The target is a GTP pyrophosphokinase from Bacteroidota.

Target sequence: MSTLSIDEKARLYASEKHKAVNHYYDQYPYVFHLQMVVSAAEKFIHLIPEKDRQNVLAGCWVHDVIEDARETYNDVKKALNKDIAELAYALTNNKGRTRQERAGKQYYVGIRNTPYAAFIKLCDRIANVTHSKNTGSRMLKVYRKENPAFVEKLYDEKYVEVIQYLEKLVKE

Starting binder: MDPARERRARLRRRGLRILRDLAREGYSREEIDEIVEEFLRPISPSDPELAAAFREAYAPFARERR

Folding the sequences together gives this model.
Amino acid sequence: MSTLSIDEKARLYASEKHKAVNHYYDQYPYVFHLQMVVSAAEKFIHLIPEKDRQNVLAGCWVHDVIEDARETYNDVKKALNKDIAELAYALTNNKGRTRQERAGKQYYVGIRNTPYAAFIKLCDRIANVTHSKNTGSRMLKVYRKENPAFVEKLYDEKYVEVIQYLEKLVKE
Amino acid sequence: MDPARERRARLRRRGLRILRDLAREGYSREEIDEIVEEFLRPISPSDPELAAAFREAYAPFARERR
């Protein structure tokens, strides 16, 4: 039945759900943005214990399905597994009831308290910064200004290599 | 197979699956051509292996649709 790895199942699931709600990244199907996030993660996958790599890659594919594709924690858990659902939930910026909760420290606390969520968030930012540089987007200036606070909130000594790469990338 | 060739082969297979999924979702050949070119052009300097893998996936995909 399913001989696909969990990260391939996650790719199919995420691609389908973003398509179903017509969620695009600029003019592209959202799966292409997710491919860029996964490519960033694959560059640094040696930082992740081998037993967890498929779940982390799956987390990259699904990191926005709750925020942007009308999925719930339980939808992700049923489609994939609990660990991947925890990642998608931690990475959802709109889980607070108020604007202050969504913009505040609770989002980053949730990320730091969920194994590997900070790694995925860093890879997502790398993908977005790369796209902004490649297309000349005004968002590059925003990411550059944000970066000191962003990396401080996500700091983990395991991911210094990723953080250093991102710091270099934004400074262009 | 060395790690670099293995990564390239994996990306090629994934690229082909993504392209097939787009066709199944109703994107026309012309739409997919444009998406692939617009996606690949800016990433070639930053991830040449990814760009090459998707170009390699595109050729068999394009032949399947003829």

Every structure and every change in binding described here is a computational prediction, unconfirmed by measurement.

## Candidate 1: I43W/F54L

Q: The binder's Ile43, in helix 2, rests on the target's Met36, and its Phe54, in helix 3, lies against the target's Phe32 and Gln35. Should I43W/F54L be avoided?

A: Yes, predicted binding drops sharply, and no reliable pose emerges. Tryptophan may be too bulky, or leucine too small to replace the ring.

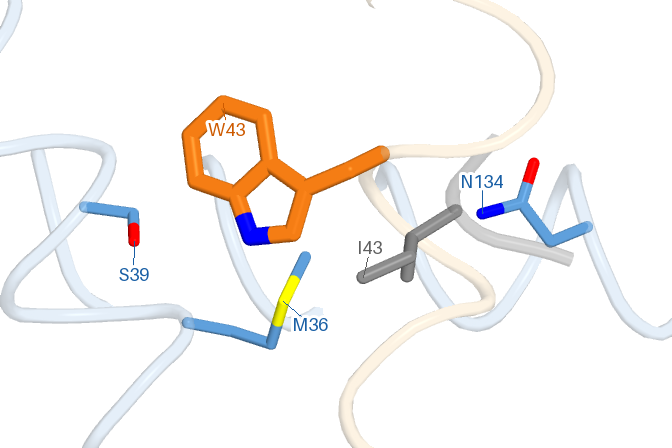
I43W overlaid on the earlier pose near target Met36, Ser39 and Asn134, with the old side chain gray, the new one orange and target residues blue. In every panel, a dashed line is a polar contact in that particular model; the text goes by what most predictions agree on, which may be fewer bonds.

## Candidate 2: I35V/E38D

Q: In helix 2, the binder's Ile35 sits against the target's Pro29 and Phe32, while its Glu38 grazes the target's Tyr28. Does I35V/E38D affect binding?

A: It seems to: predicted binding weakens, and the binder's placement becomes uncertain. Each side chain loses a carbon, perhaps leaving the helix short of this nonpolar patch.

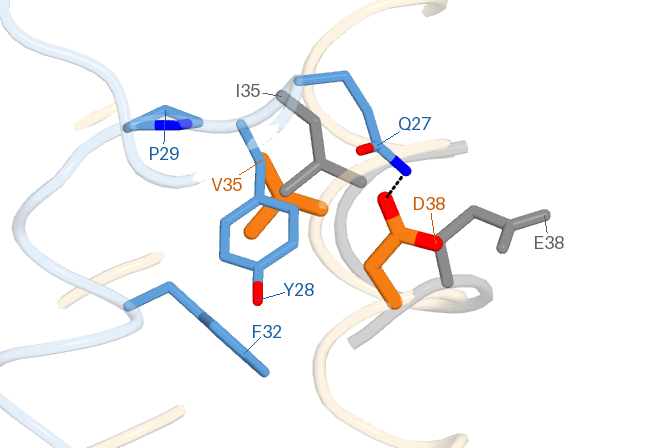
I35V/E38D beside target Tyr28, Pro29 and Phe32.

## Candidate 3: R14L/L22V

Q: The binder's Arg14, in helix 1, forms a salt bridge with the target's Glu42, hydrogen-bonds to its Gln35 and leans on its Arg11 and Trp61. The binder's Leu22 touches the target's Pro29 and Phe32. In which direction does R14L/L22V push binding?

A: Far downward in the prediction, with no dependable pose. Leucine cannot form the salt bridge and valine has less reach, so either could be responsible.

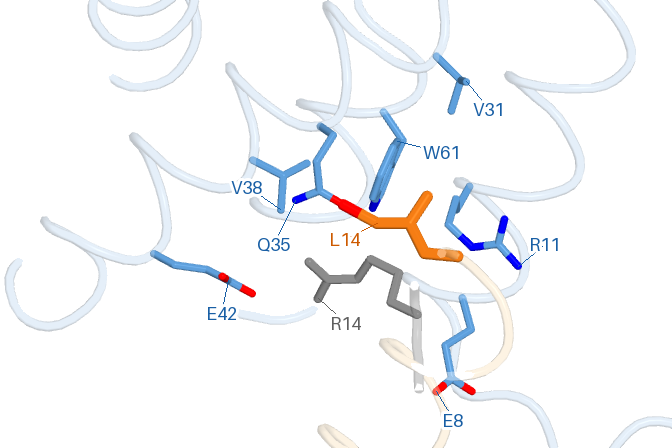
R14L near target Arg11, Gln35, Glu42 and Trp61.

## Candidate 4: R14F

Q: This mutation changes only the binder's Arg14, partner of the target's Glu42 and Gln35. Real talk, is R14F bad news for binding?

A: Yes, predicted binding suffers badly, and no convincing complex forms. A ring could in principle pack against the target's Trp61, but that apparently cannot replace arginine's charge and hydrogen bonding.

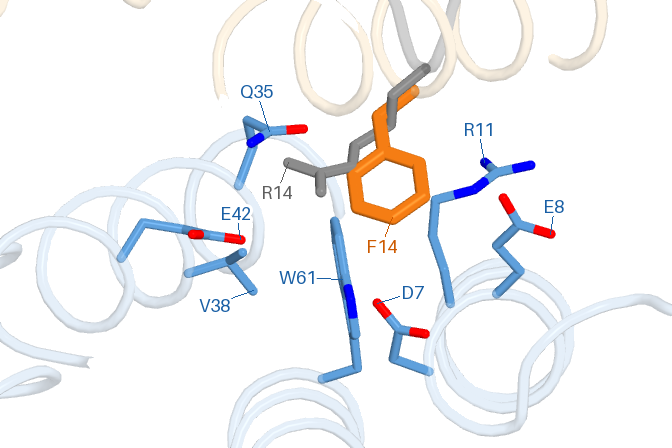
R14F near target Gln35, Glu42 and Trp61.

## Candidate 5: I35V/E38I

Q: The binder's Ile35 meets the target's Pro29 and Phe32, and its Glu38 skims the target's Tyr28. Should I35V/E38I be avoided?

A: Yes, expected binding falls steeply, with no trustworthy pose. Both candidates carrying Val35 lose ground, which casts suspicion on it, though both also remove the binder's Glu38.

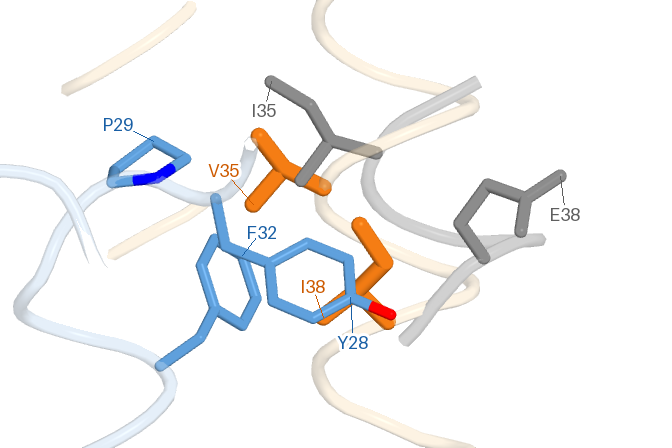
I35V/E38I overlaid on the earlier pose by target Tyr28, Pro29 and Phe32.

## Candidate 6: I35Y/P42N

Q: Besides Ile35 on the target's Pro29 and Phe32, binder helix 2 has Pro42, which touches the target's Asn134 and shares a backbone hydrogen bond with it. Does I35Y/P42N affect binding?

A: It seems to: predicted binding improves greatly, and this becomes the working design. The binder's Tyr35 spreads across the target's Tyr24, Gln27, Tyr28, Pro29 and Phe32, hydrogen-bonding to Tyr24. The binder's Asn42 keeps the backbone bond and touches the target's Thr135. A broad ring plausibly suits this aromatic patch, but the two mutations share the credit.

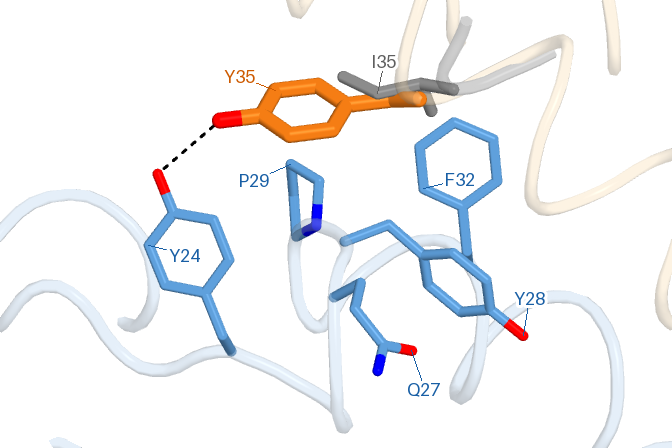
I35Y among target Tyr24, Gln27, Tyr28, Pro29 and Phe32.

## Candidate 7: I18A

Q: In the working design, Ile18 of helix 1 nestles against the target's Val31 and Gln35. In which direction does I18A push binding?

A: Steeply downward in the model, leaving no reliable pose. Alanine's lone methyl group probably leaves a hollow where isoleucine fills the interface.

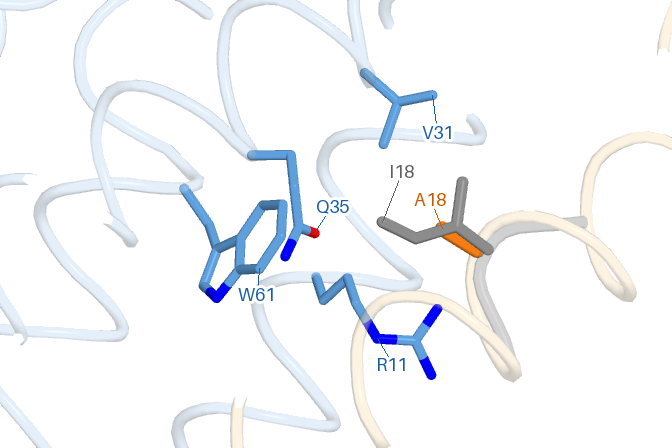
I18A facing target Arg11, Val31, Gln35 and Trp61.

## Candidate 8: Y27H/S46V

Q: The binder's loop residue Tyr27 lies on the target's Lys19 and Pro29, and its Ser46, in helix 2, hydrogen-bonds to the target's Asn134. Real talk, is Y27H/S46V bad news for binding?

A: No, the prediction is about neutral, and the working design stays. The binder's His27 only brushes the target's Tyr24 and Pro29, while its Val46 meets the target's Thr130. New contacts, including a salt bridge from binder Arg7 to target Glu42, may offset the losses.

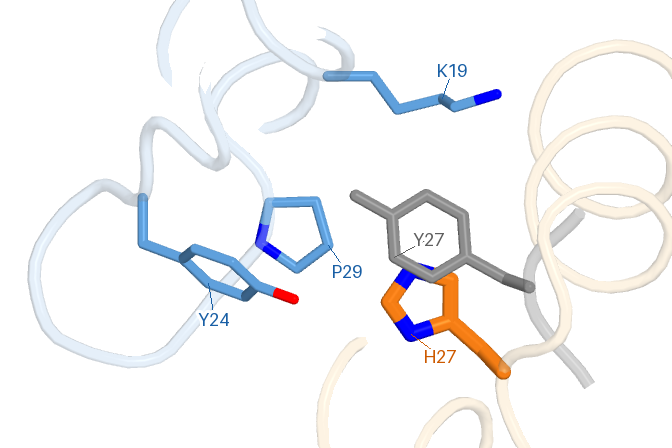
Y27H near target Lys19, Tyr24 and Pro29.

## Candidate 9: R14E/Y27R

Q: The binder's Arg14 pairs with the target's Glu42 and touches its Trp61, while the binder's Tyr27 covers the target's Lys19 and Pro29. Should R14E/Y27R be avoided?

A: Yes, computed binding drops heavily. The binder's Glu14 hydrogen-bonds to the target's Gln35 but sits near its acidic Asp7 and Glu42, likely turning attraction into repulsion. The binder's Arg27 trades its packing for a hydrogen bond to the target's Tyr24, which may also cost something.

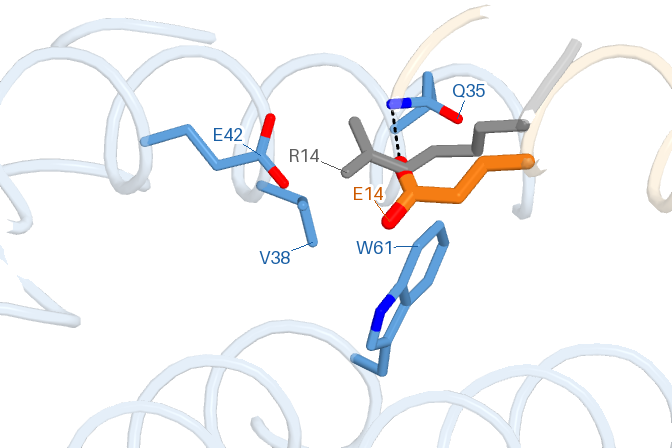
R14E near target Gln35, Glu42 and Trp61.

## Candidate 10: F39Y

Q: The binder's Phe39, in helix 2, presses on the target's Tyr28, Phe32 and Met36. Does F39Y affect binding?

A: It seems to: predicted binding improves, and the mutation joins the working design. The ring now contacts the target's Phe32, Gln35 and Met36, with a hydrogen bond to its Ser39. The pose shifts, and the binder's Tyr35 reaches the target's Val31 and Gln35, while helix 1 sheds some packing. Tyrosine probably suits a spot where nonpolar surface borders polar groups.

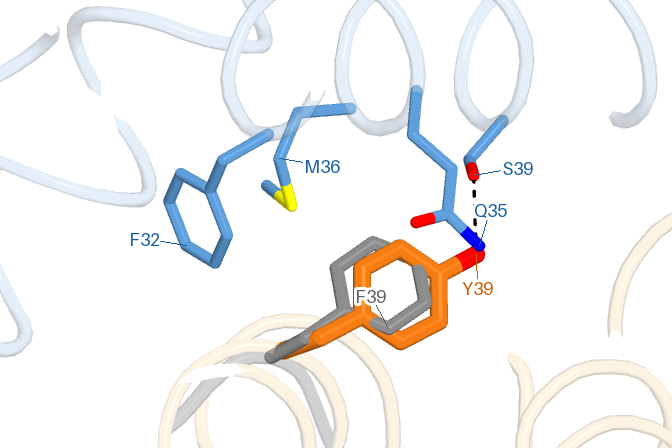
F39Y near target Phe32, Gln35, Met36 and Ser39, with the old binder overlaid on the new pose.

## Candidate 11: Y35I/N42H

Q: The binder's Tyr35 now covers the target's Pro29, Val31 and Phe32 and hydrogen-bonds to its Gln35. The binder's Asn42 touches the target's Met36 and Thr130 and hydrogen-bonds to its Asn134. In which direction does Y35I/N42H push binding?

A: Sharply downward, by prediction. In a shifted pose, the binder's Ile35 keeps only the target's Pro29 and Phe32. The binder's His42 hydrogen-bonds to the target's Tyr28 and Asn134, apparently too little to make up for the lost packing.

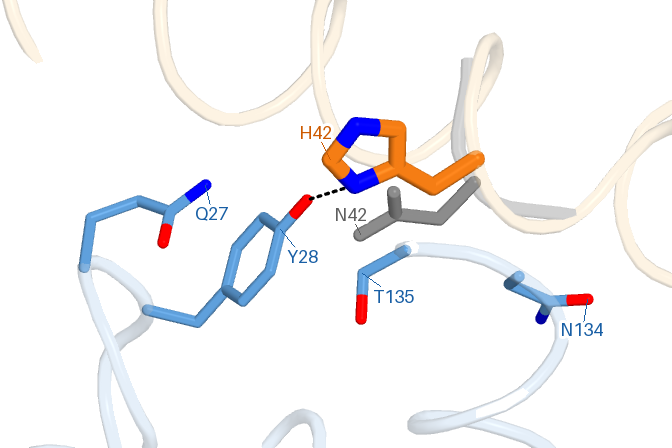
N42H near target Tyr28, Asn134 and Thr135, with the old binder overlaid on the new pose.

## Candidate 12: D47L

Q: The binder's Asp47, in the loop after helix 2, has only a glancing contact with the target's Lys43. Real talk, is D47L bad news for binding?

A: Yes, modelled binding suffers greatly. The binder's Leu47 finds the target's Thr130, but the pose moves and the binder's Tyr35 loses the target's Val31 and Gln35. The old contact hardly explains so large an effect; aspartate may help shape the loop.

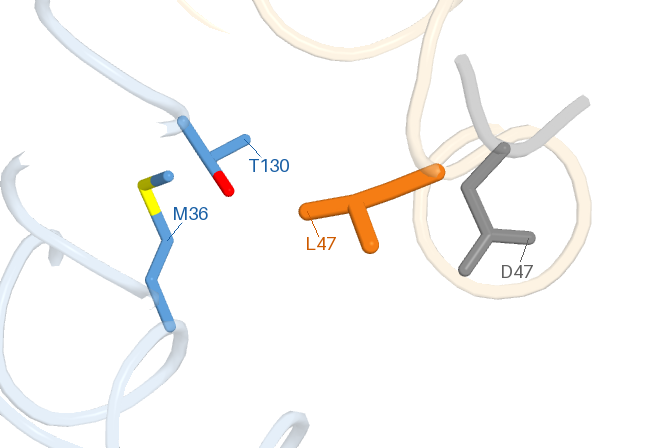
D47L near target Met36 and Thr130, with the old binder overlaid on the new pose.

## Candidate 13: E34L/E38P

Q: In helix 2, the binder's Glu34 grazes the target's Tyr28, and its Glu38 now lies against the target's Tyr28, Phe32 and His131. Should E34L/E38P be avoided?

A: Yes, predicted binding plunges. The binder's Leu34 finds no lasting partner, and its Pro38 holds only the target's Tyr28. The pose shifts, pulling the binder's Tyr35 and Tyr39 off the target's Gln35. Proline in mid-helix may distort this binding face.

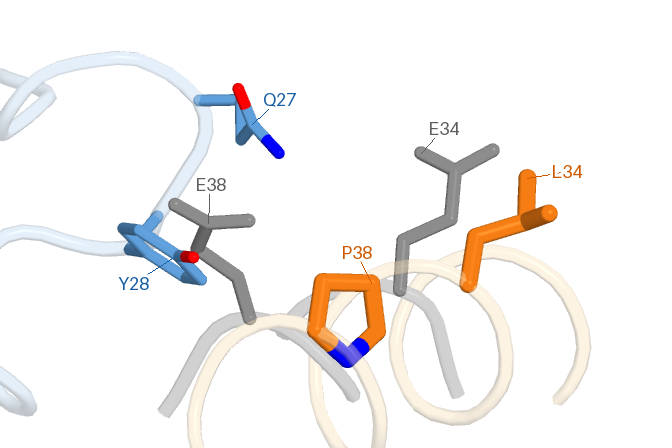
E34L/E38P beside target Gln27 and Tyr28, with the old binder overlaid on the new pose.

## Candidate 14: Y27R/F54L

Q: The binder's Tyr27 rests on the target's Pro29, and its Phe54 on the target's Gln35. Does Y27R/F54L affect binding?

A: It seems to: predicted binding weakens greatly. The binder's Arg27 keeps the target's Pro29 and adds a hydrogen bond to its Tyr24, but the binder's Leu54 loses steady contact. The missing ring may also loosen the binder's core, though neither mutation is tested alone.

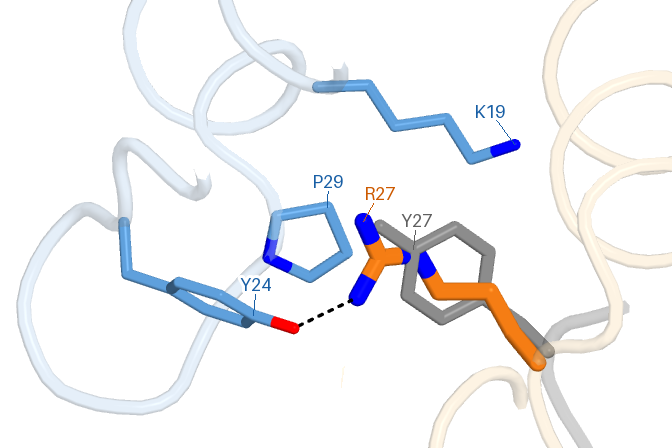
Y27R near target Lys19, Tyr24 and Pro29.

## Candidate 15: Y35H/R41N

Q: The binder's Tyr35 spans the target's Pro29, Val31, Phe32 and Gln35, and its Arg41, also in helix 2, hydrogen-bonds to the backbone of the target's Asn134. In which direction does Y35H/R41N push binding?

A: A long way downward in the prediction. The pose shifts, the binder's His35 retains only the target's Pro29 and Phe32, and its Asn41 has no stable contact. Both replacements are probably too short for the original partners.

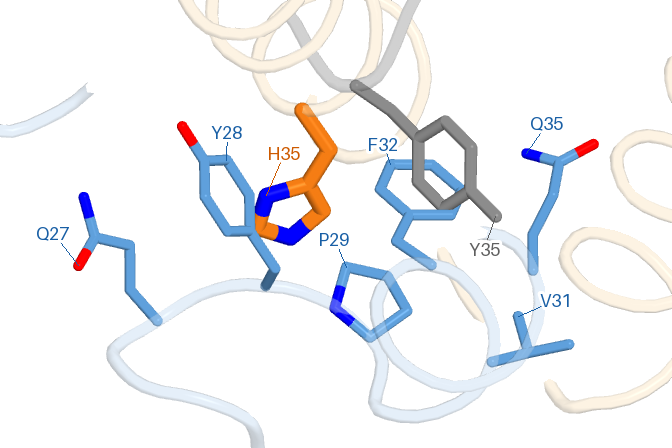
Y35H near target Pro29, Val31, Phe32 and Gln35, with the old binder overlaid on the new pose.

## Candidate 16: E25Q/L50H

Q: The binder's Glu25, in helix 1, leans on the target's Lys19, and its Leu50, in helix 3, on the target's Ser39. Real talk, is E25Q/L50H bad news for binding?

A: No, good news: predicted binding rises, and both mutations are kept. The binder's Gln25 hydrogen-bonds to the target's Ser15 and Glu16, and a salt bridge forms between binder Arg24 and target Glu16. Removing a negative charge near that glutamate may help. The binder's His50 takes over the hydrogen bond to target Ser39 from binder Tyr39. Either mutation could drive the gain.

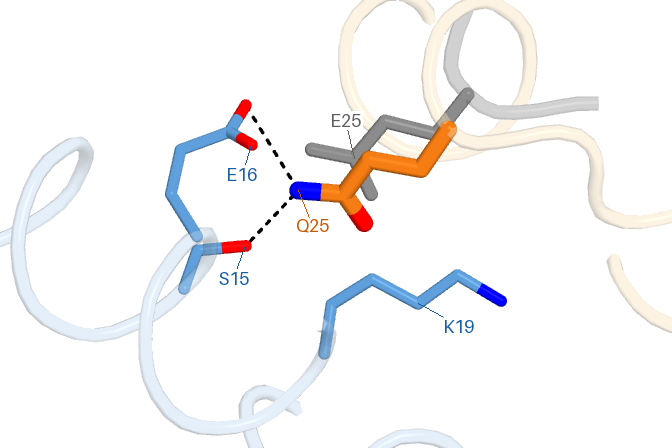
E25Q beside target Ser15, Glu16 and Lys19.

## What the target wants

The best design overall is candidate 16, carrying E25Q/I35Y/F39Y/P42N/L50H. It is predicted to bind far better than the starting binder, with a confidently modelled interface.

Final binder: MDPARERRARLRRRGLRILRDLARQGYSREEIDEYVEEYLRNISPSDPEHAAAFREAYAPFARERR

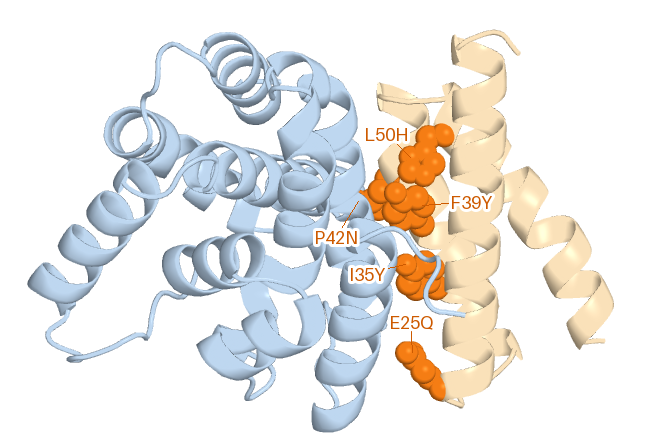
The final complex, with the target pale blue, the binder pale orange and the mutated side chains as orange spheres.

The predictions favor tyrosines at binder positions 35 and 39, covering the target's Pro29, Val31, Phe32 and Met36 while hydrogen-bonding at its Gln35. Nearby, they favor keeping binder Glu38 and Asn42 against the target's His131 and Asn134.

On binder helix 1, they favor arginine at 14, facing the target's Glu42, and a substantial nonpolar side chain at 18. The binder's Arg10, Arg17, Asp21 and Arg24 add salt bridges, though these go untested. Hydrogen-bonding groups at binder positions 25 and 50 are favored as a pair, meeting the target's Ser15, Glu16 and Ser39.

The predictions argue against phenylalanine at binder position 14, alanine at 18 and leucine at 47. With less certainty, because these mutations come in pairs, they also disfavor leucine or glutamate at 14, arginine at 27, smaller side chains at 35, proline at 38 and leucine at 54.